Q: The target is a translation elongation factor EFTu/EF1A C-terminal domain-containing protein from Bacteroidota.

Target sequence: MEKLFKIKAEIKVDEKSVRTWPIKNGYRPGFNFINESQTSGSIKLLEKDSLKPGDLGRVEISFVSDALLGKIDFGTEFKFYEGRNEIGKGKVLQILGWLEHCNL

Starting antibody Fv, with heavy (HC) and light (LC) chains each numbered sequentially: VH: QVQLQQSGAELVRPGTSVKISCKASGYSIIMDGIGWVKQRPGHGLEWIGDIYHGSGEANYNEKFKGKATLTADTSSSTAYMQLSSLTSEDSAVYFCATENEAGEYWGQGTTLTVSS VL: DIQMTQSSSSFSVSLGDRTTITCKASEDIKKFLAWFQQKPGNAPRLLISGADRLSTGVPSRFSGSGSGKDYTLSITSLQTEDVATYYCQQLYSDTSTFGGGTKLEIK

Co-folded model of the target and the binder:
């Protein structure tokens, strides 16, 4: 059992991103929250089965560290990246907390 | 330079299982997906599924659920596809592929022959 | 699943000619279409993404166009190295699908 820091967010995939396969569950980009270093997090899609360039979608994001706990809140904006390439932007909708995660 | 090296050709009997590997080198693929494609002569190309190497989460073409199982080992930068309950319909060349900011890269292919 | 149809299975063309390969989707795929080149014994090579975006390192004699259900790959001034089979792929739906392929041969 490991703990994960979980949030809900809405993300928008950049329409001009280089062709990538649609974003699906388990996508793990780097997230840059305002005035913070990049943090890797895993995306779970809440409404759609995939997100393509230009799509807007609600997601759950899981981080393996509690580094963001207390530093972000409802309405915090962020960008997400593959390396140095910005793939999209998002906004925090809910802080779910630092929670135990059980992989089956 | 990114390279995807697949395991060698396999000759197997019907009803058995096989596990094909795809090892990435020259680059970290933690954030990128590894996709798998089947090619049979006369049947073109079929997308099997993909797996995010870092999270280990897989997404499948419904046609291949129960047939293919995708896994990944981050420490060795290797993705795996296991094919189960093999029939002659599974005889094909199987490719792995990945995409990053620099381009799209494909393994050399793995020929699977299921012979009764 | 979205069906991708390449109506011509093969063409014979002359060097230097312009040729086009068509791909029809069973429903609107909103330009989420890629074109691939495959030579015997090799893996597919990405040529075009997003219906019309040329992949890095692909010669400018290749171009893509189309929208909705109807898409076209164009090759101007055909070269010997362009002899290959060409596939389209839709990336619009969760289950990606490919066309059946169009083989180009030199006359």

A: The structures are computed rather than measured, so every effect on binding is a prediction.

Q: The first variant combines HC p.Met31Ile, p.Gly54Asn and p.Ser55Asp. In CDR-H1, Met31 rests against target Pro29. In CDR-H2, Gly54 grazes target Arg28, and Ser55 hydrogen-bonds to the target Gly26 backbone. What happens?

A: It is a far poorer predicted binder than the start, which remains the incumbent. It cannot be placed reliably on the target, and no single substitution can be blamed yet.

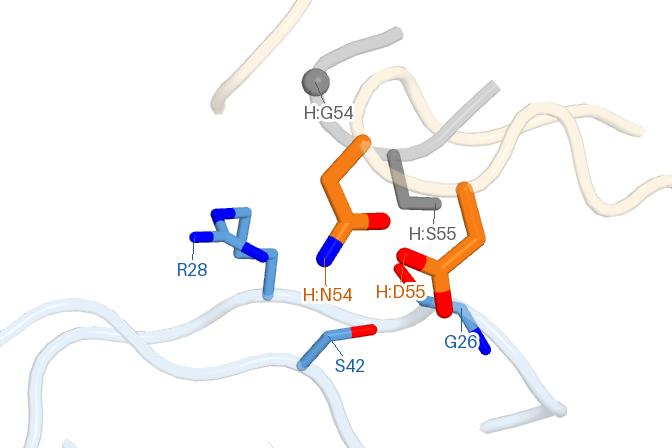
HC p.Ser55Asp and p.Gly54Asn overlaid on the starting pose near target Gly26, Arg28 and Ser42, with old side chains gray, new ones orange and target residues blue. Here and below, any dashes link polar atoms that lie close in one sampled model; the text goes by what most predictions agree on, which may be fewer bonds.

Q: What about HC p.Met31Ile with p.Glu57Tyr and p.Glu101Ser? Met31 touches target Pro29, Glu57 in CDR-H2 lies against target Asn25 and Gly26, and Glu101 in CDR-H3 hydrogen-bonds to target Asn85.

A: This is a poorer predicted binder, with an uncertain pose. Serine may be too short to reach target Asn85, but the substitutions cannot be separated.

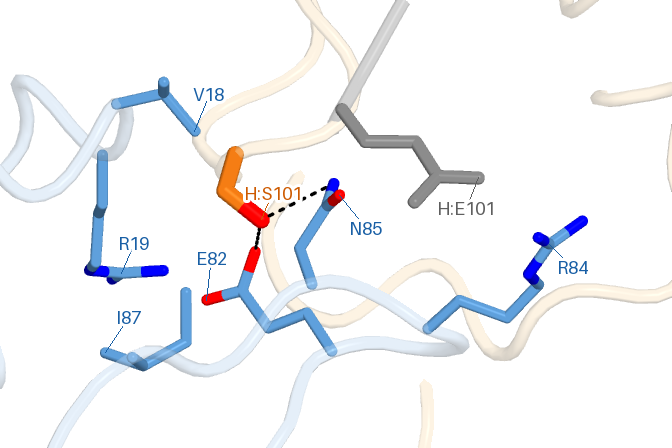
HC p.Glu101Ser among target Arg19, Glu82, Arg84 and Asn85.

Q: And HC p.Gly54Asn alone, at the edge of target Arg28?

A: That suffices to make a far poorer predicted binder, with no dependable pose. So faint a contact hardly explains it. The CDR-H2 turn may need a backbone shape that glycine adopts most easily, or may lack room for a side chain. This could also account for the first variant.

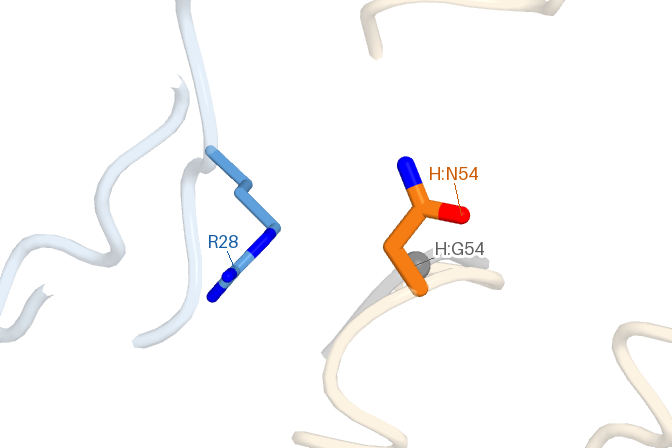
HC p.Gly54Asn overlaid on the starting pose beside target Arg28.

Q: Suppose HC p.Ser55Asp and p.Glu57Tyr come with p.Ala102Gly. Ser55 and Glu57 contact the target's Asn25–Gly26 stretch, while Ala102 in CDR-H3 has no lasting contact.

A: Together they give a better predicted binder, which becomes the incumbent. Asp55 forms a salt bridge with target Arg28 and a hydrogen bond with Ser42 on a target strand. Tyr57 covers target Asn25 and Gly26, and Gly102 brushes target Val18. HC Glu101 gains a backbone hydrogen bond to target Glu82, while HC Tyr52 loses its bond to the target Lys24 backbone. An acid beside arginine and a flat ring over an exposed loop are plausible gains, though neither is isolated.

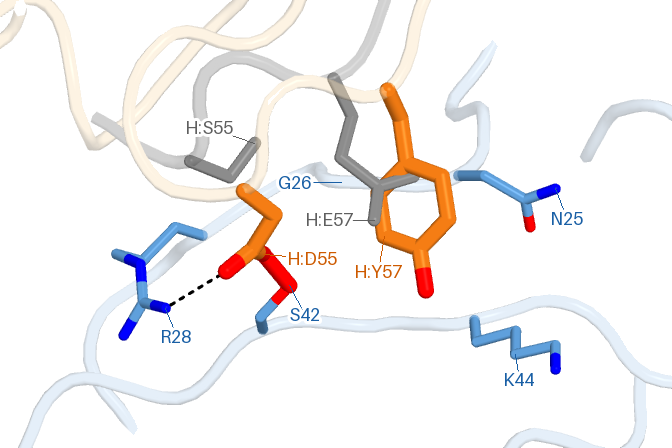
HC p.Glu57Tyr and p.Ser55Asp with target Asn25, Gly26, Arg28, Ser42 and Lys44.

Q: HC Ile30 in CDR-H1 leans on target Arg28. What does p.Ile30Leu do?

A: The variant is neither a better nor a poorer predicted binder, and the incumbent stays. Leucine only skims the arginine, so close packing here seems to matter little.

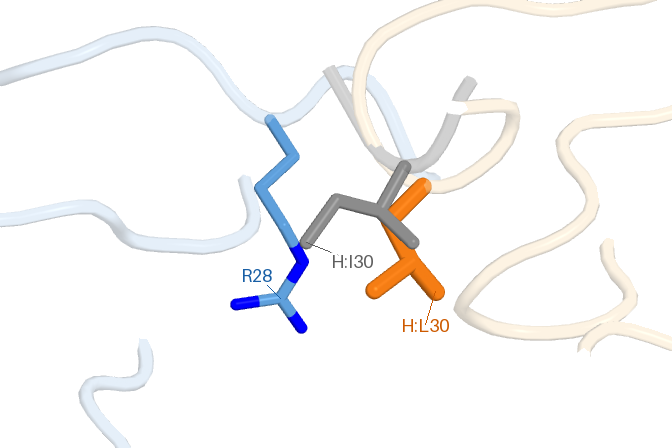
HC p.Ile30Leu next to target Arg28.

Q: Take HC p.Tyr52Phe, p.Glu99Lys and p.Glu104Leu. Tyr52 in CDR-H2 lies over target Gly26 and Tyr27. In CDR-H3, Glu99 runs along target Arg19, Thr20 and Trp21, hydrogen-bonding to the backbone of the latter two, and Glu104 hydrogen-bonds to target Trp21.

A: The result is a far poorer predicted binder whose placement is unresolved. Lysine brings positive charge toward target Arg19, and leucine's side chain cannot hydrogen-bond. Either could hurt, as could losing the tyrosine hydroxyl.

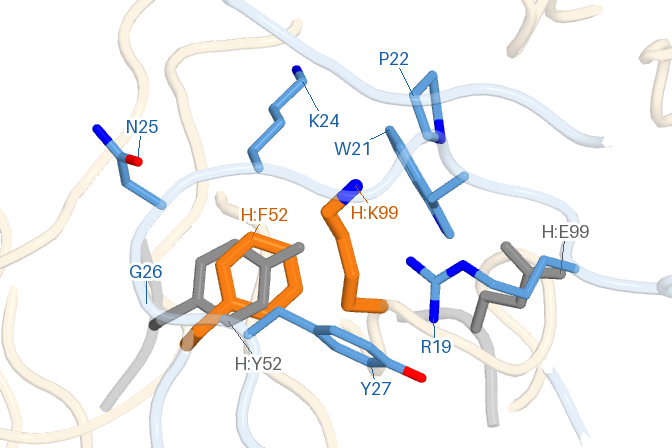
HC p.Tyr52Phe and p.Glu99Lys near target Arg19, Trp21, Lys24, Gly26 and Tyr27.

Q: How does HC p.Glu99His fare alone, replacing the acid along target Arg19 to Trp21?

A: It too is a far poorer predicted binder, without a trustworthy pose. A carboxylate can accept hydrogen bonds from successive backbone NH groups while complementing a nearby arginine. Neither histidine nor lysine can imitate that, which probably makes Glu99 an anchor.

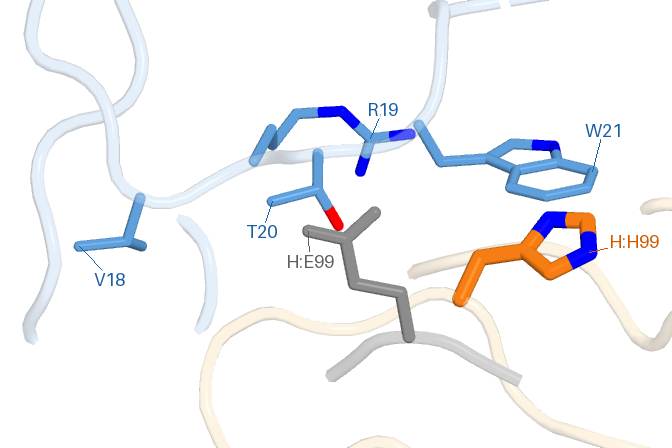
HC p.Glu99His beside target Val18, Arg19, Thr20 and Trp21.

Q: Consider HC p.Met31Arg, HC p.Asn59Asp and LC p.Tyr92Asp. In the incumbent, Met31 shares a main-chain hydrogen bond with target Arg28, Asn59 in CDR-H2 touches target Lys24, and Tyr92 in CDR-L3 rests against target Lys52.

A: A far poorer predicted binder emerges, with no settled pose. Acids near lysines look attractive, but removing the tyrosine ring may cost packing, and the new arginine could repel target Arg28. The cause remains open.

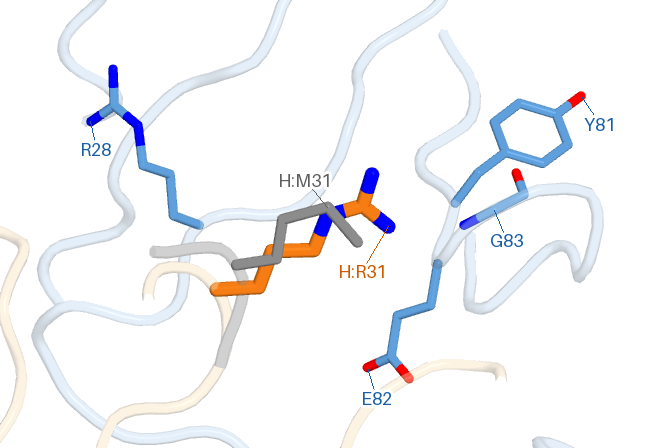
HC p.Met31Arg near target Arg28, Tyr81, Glu82 and Gly83.

Q: What of HC p.Met31His, HC p.Glu99Phe and LC p.Asp94Arg? Met31 and Glu99 bond to the target backbone as before, and Asp94 in CDR-L3 sits near the like-charged target Asp49.

A: Against the incumbent, this is a far poorer predicted binder, again with uncertain placement. Losing the Glu99 carboxylate is the likeliest cause, given the histidine result there. That could mask any benefit from the LC charge reversal.

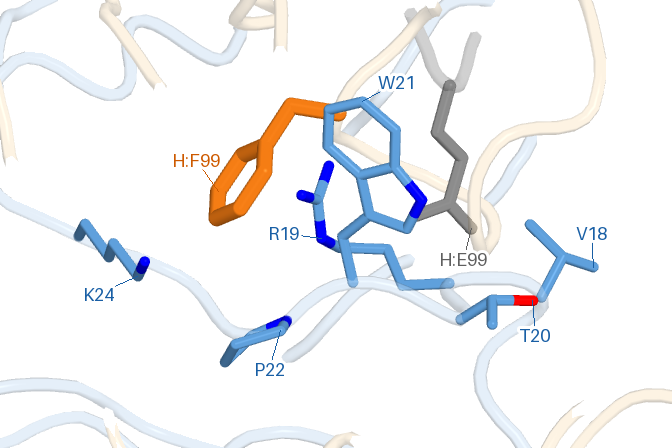
HC p.Glu99Phe overlaid on the incumbent's pose near target Arg19, Thr20, Trp21 and Pro22.

Q: HC Asp32 in CDR-H1 makes a salt bridge with target Arg19 and lies close to target Glu82. What follows from p.Asp32Asn?

A: It yields a far better predicted binder and takes over as incumbent. Asn32 hydrogen-bonds to both target residues and nestles against target Tyr27. The neutral amide can donate and accept hydrogen bonds, so it probably removes the repulsion from Glu82 while still engaging Arg19. LC Leu91 also gains contact with target Thr20 and Trp21, and HC Asp50 packs against target Lys24, although HC Asp55 loses its salt bridge.

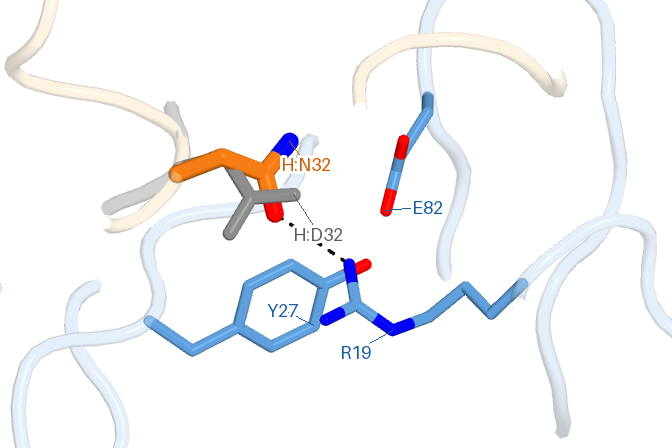
HC p.Asp32Asn with target Arg19, Tyr27 and Glu82.

Q: HC Tyr52 now spans the target loop from Lys24 to Tyr27. How about p.Tyr52Thr?

A: Threonine makes it a far poorer predicted binder. It hydrogen-bonds to the target Asn25 backbone and touches Gly26, but no longer reaches Lys24 or Tyr27. HC Glu99 also loses a salt bridge with target Arg19. The new hydrogen bond apparently cannot replace the ring's broad coverage.

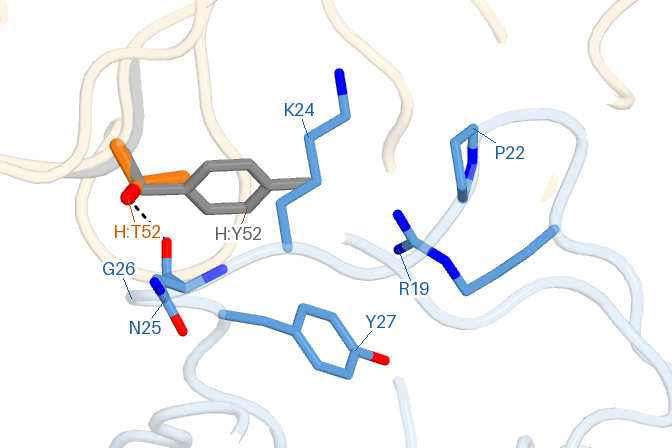
HC p.Tyr52Thr against target Lys24, Asn25, Gly26 and Tyr27.

Q: And HC p.Met31Ile by itself, where the main chain bonds to target Arg28?

A: It is about as good a predicted binder as the incumbent, which is kept. The main-chain bond survives, which likely explains the tolerance, though LC Leu91 slips away from target Thr20.

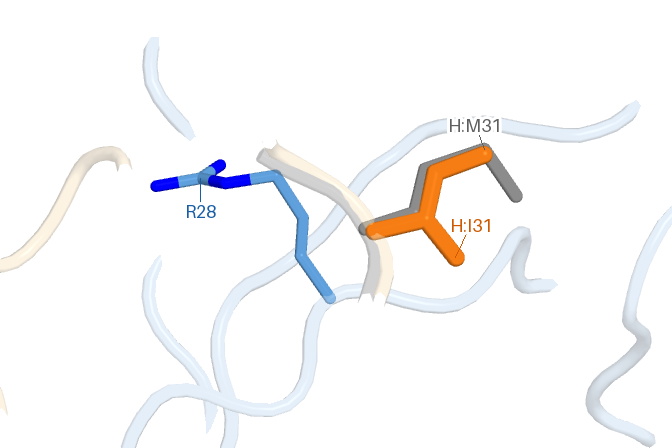
HC p.Met31Ile beside target Arg28.

Q: LC Ser96 in CDR-L3 has no persistent target contact. What does p.Ser96Phe bring?

A: An essentially equivalent predicted binder, so it is not carried forward. The ring reaches target Pro22, but HC Asp50 and Asn59 stop packing against target Lys24. Gain and loss may cancel.

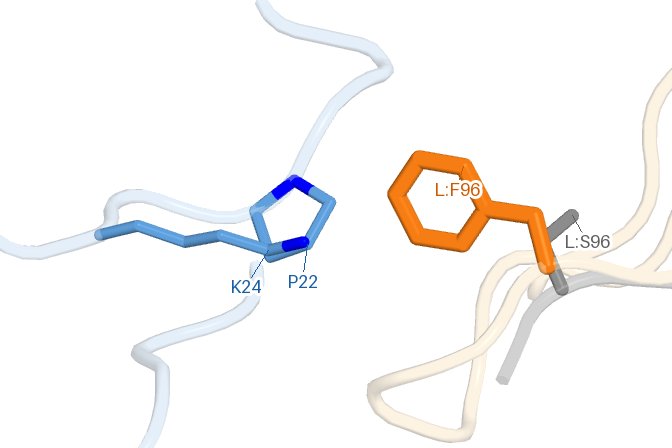
LC p.Ser96Phe near target Pro22 and Lys24.

Q: HC His53 in CDR-H2 only brushes target Gly26. What happens with p.His53Pro?

A: The variant is a better predicted binder and becomes the incumbent. Proline has no steady target contact itself, but HC Asp55 regains its salt bridge with target Arg28, and LC Arg53 hydrogen-bonds to the target Arg19 backbone. HC Asn59 loses touch with target Lys24. The effect seems indirect, perhaps from stiffening CDR-H2 in a suitable shape.

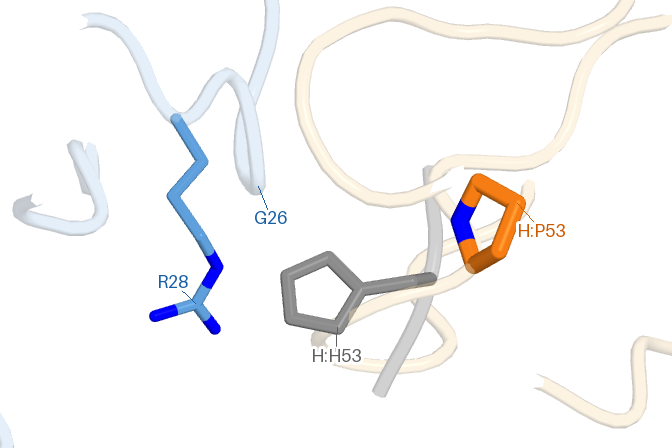
HC p.His53Pro near target Gly26 and Arg28.

Q: HC Asp50 in CDR-H2 packs against target Lys24 and forms a salt bridge with it. What does p.Asp50Glu do?

A: Despite keeping the charge, it is a far poorer predicted binder, with no reliable pose. The extra methylene may misplace the carboxylate or crowd the interface.

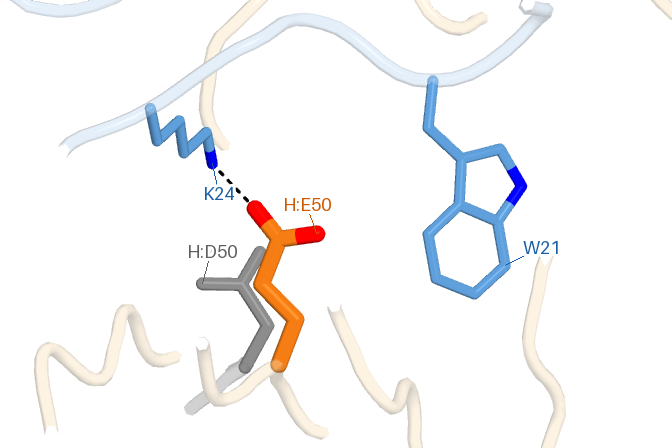
HC p.Asp50Glu with target Trp21 and Lys24.

Q: Which design is best overall?

A: The incumbent carrying HC p.Asp32Asn, p.His53Pro, p.Ser55Asp, p.Glu57Tyr and p.Ala102Gly, with LC unchanged. It is a far better predicted binder than the start, and its interface is modeled with confidence.

Its sequence: VH: QVQLQQSGAELVRPGTSVKISCKASGYSIIMNGIGWVKQRPGHGLEWIGDIYPGDGYANYNEKFKGKATLTADTSSSTAYMQLSSLTSEDSAVYFCATENEGGEYWGQGTTLTVSS VL: DIQMTQSSSSFSVSLGDRTTITCKASEDIKKFLAWFQQKPGNAPRLLISGADRLSTGVPSRFSGSGSGKDYTLSITSLQTEDVATYYCQQLYSDTSTFGGGTKLEIK

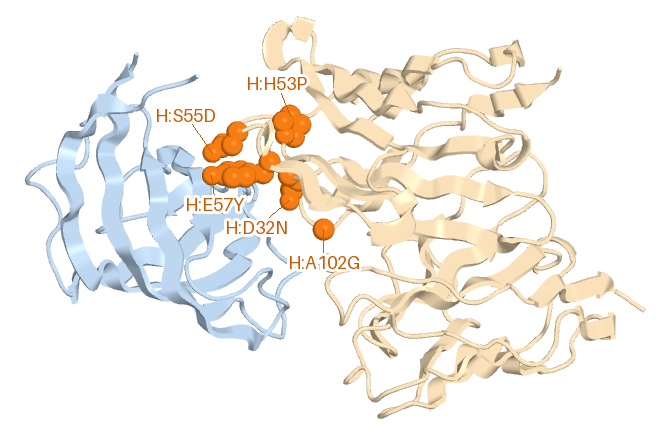
The final complex, with the target pale blue, the binder pale orange and side chains that differ from the start as orange spheres.

Q: What does this target want from a binder?

A: The predictions favor a close fit along the target loop from Arg19 to Arg28. That means glutamate at HC 99 against the target Thr20–Trp21 backbone, the shorter aspartate at HC 50 for target Lys24, tyrosine's broad ring at HC 52, and a neutral amide at HC 32 between target Arg19 and Glu82.

They also favor proline at HC 53 and glycine at HC 54. HC Asp55, facing target Arg28, is supported only together with HC Tyr57 and Gly102. LC Phe32 and Tyr92 flank target Lys52, and LC Leu91 meets target Trp21, though none is tested alone. HC 30, HC 31 and LC 96 tolerate the hydrophobic swaps tried, without predicted gain.

The changes to avoid are replacing HC Glu99, lengthening HC Asp50, shrinking HC Tyr52, putting asparagine at HC 54, and leaving an acid at HC 32, where a salt bridge comes with a like-charged neighbor.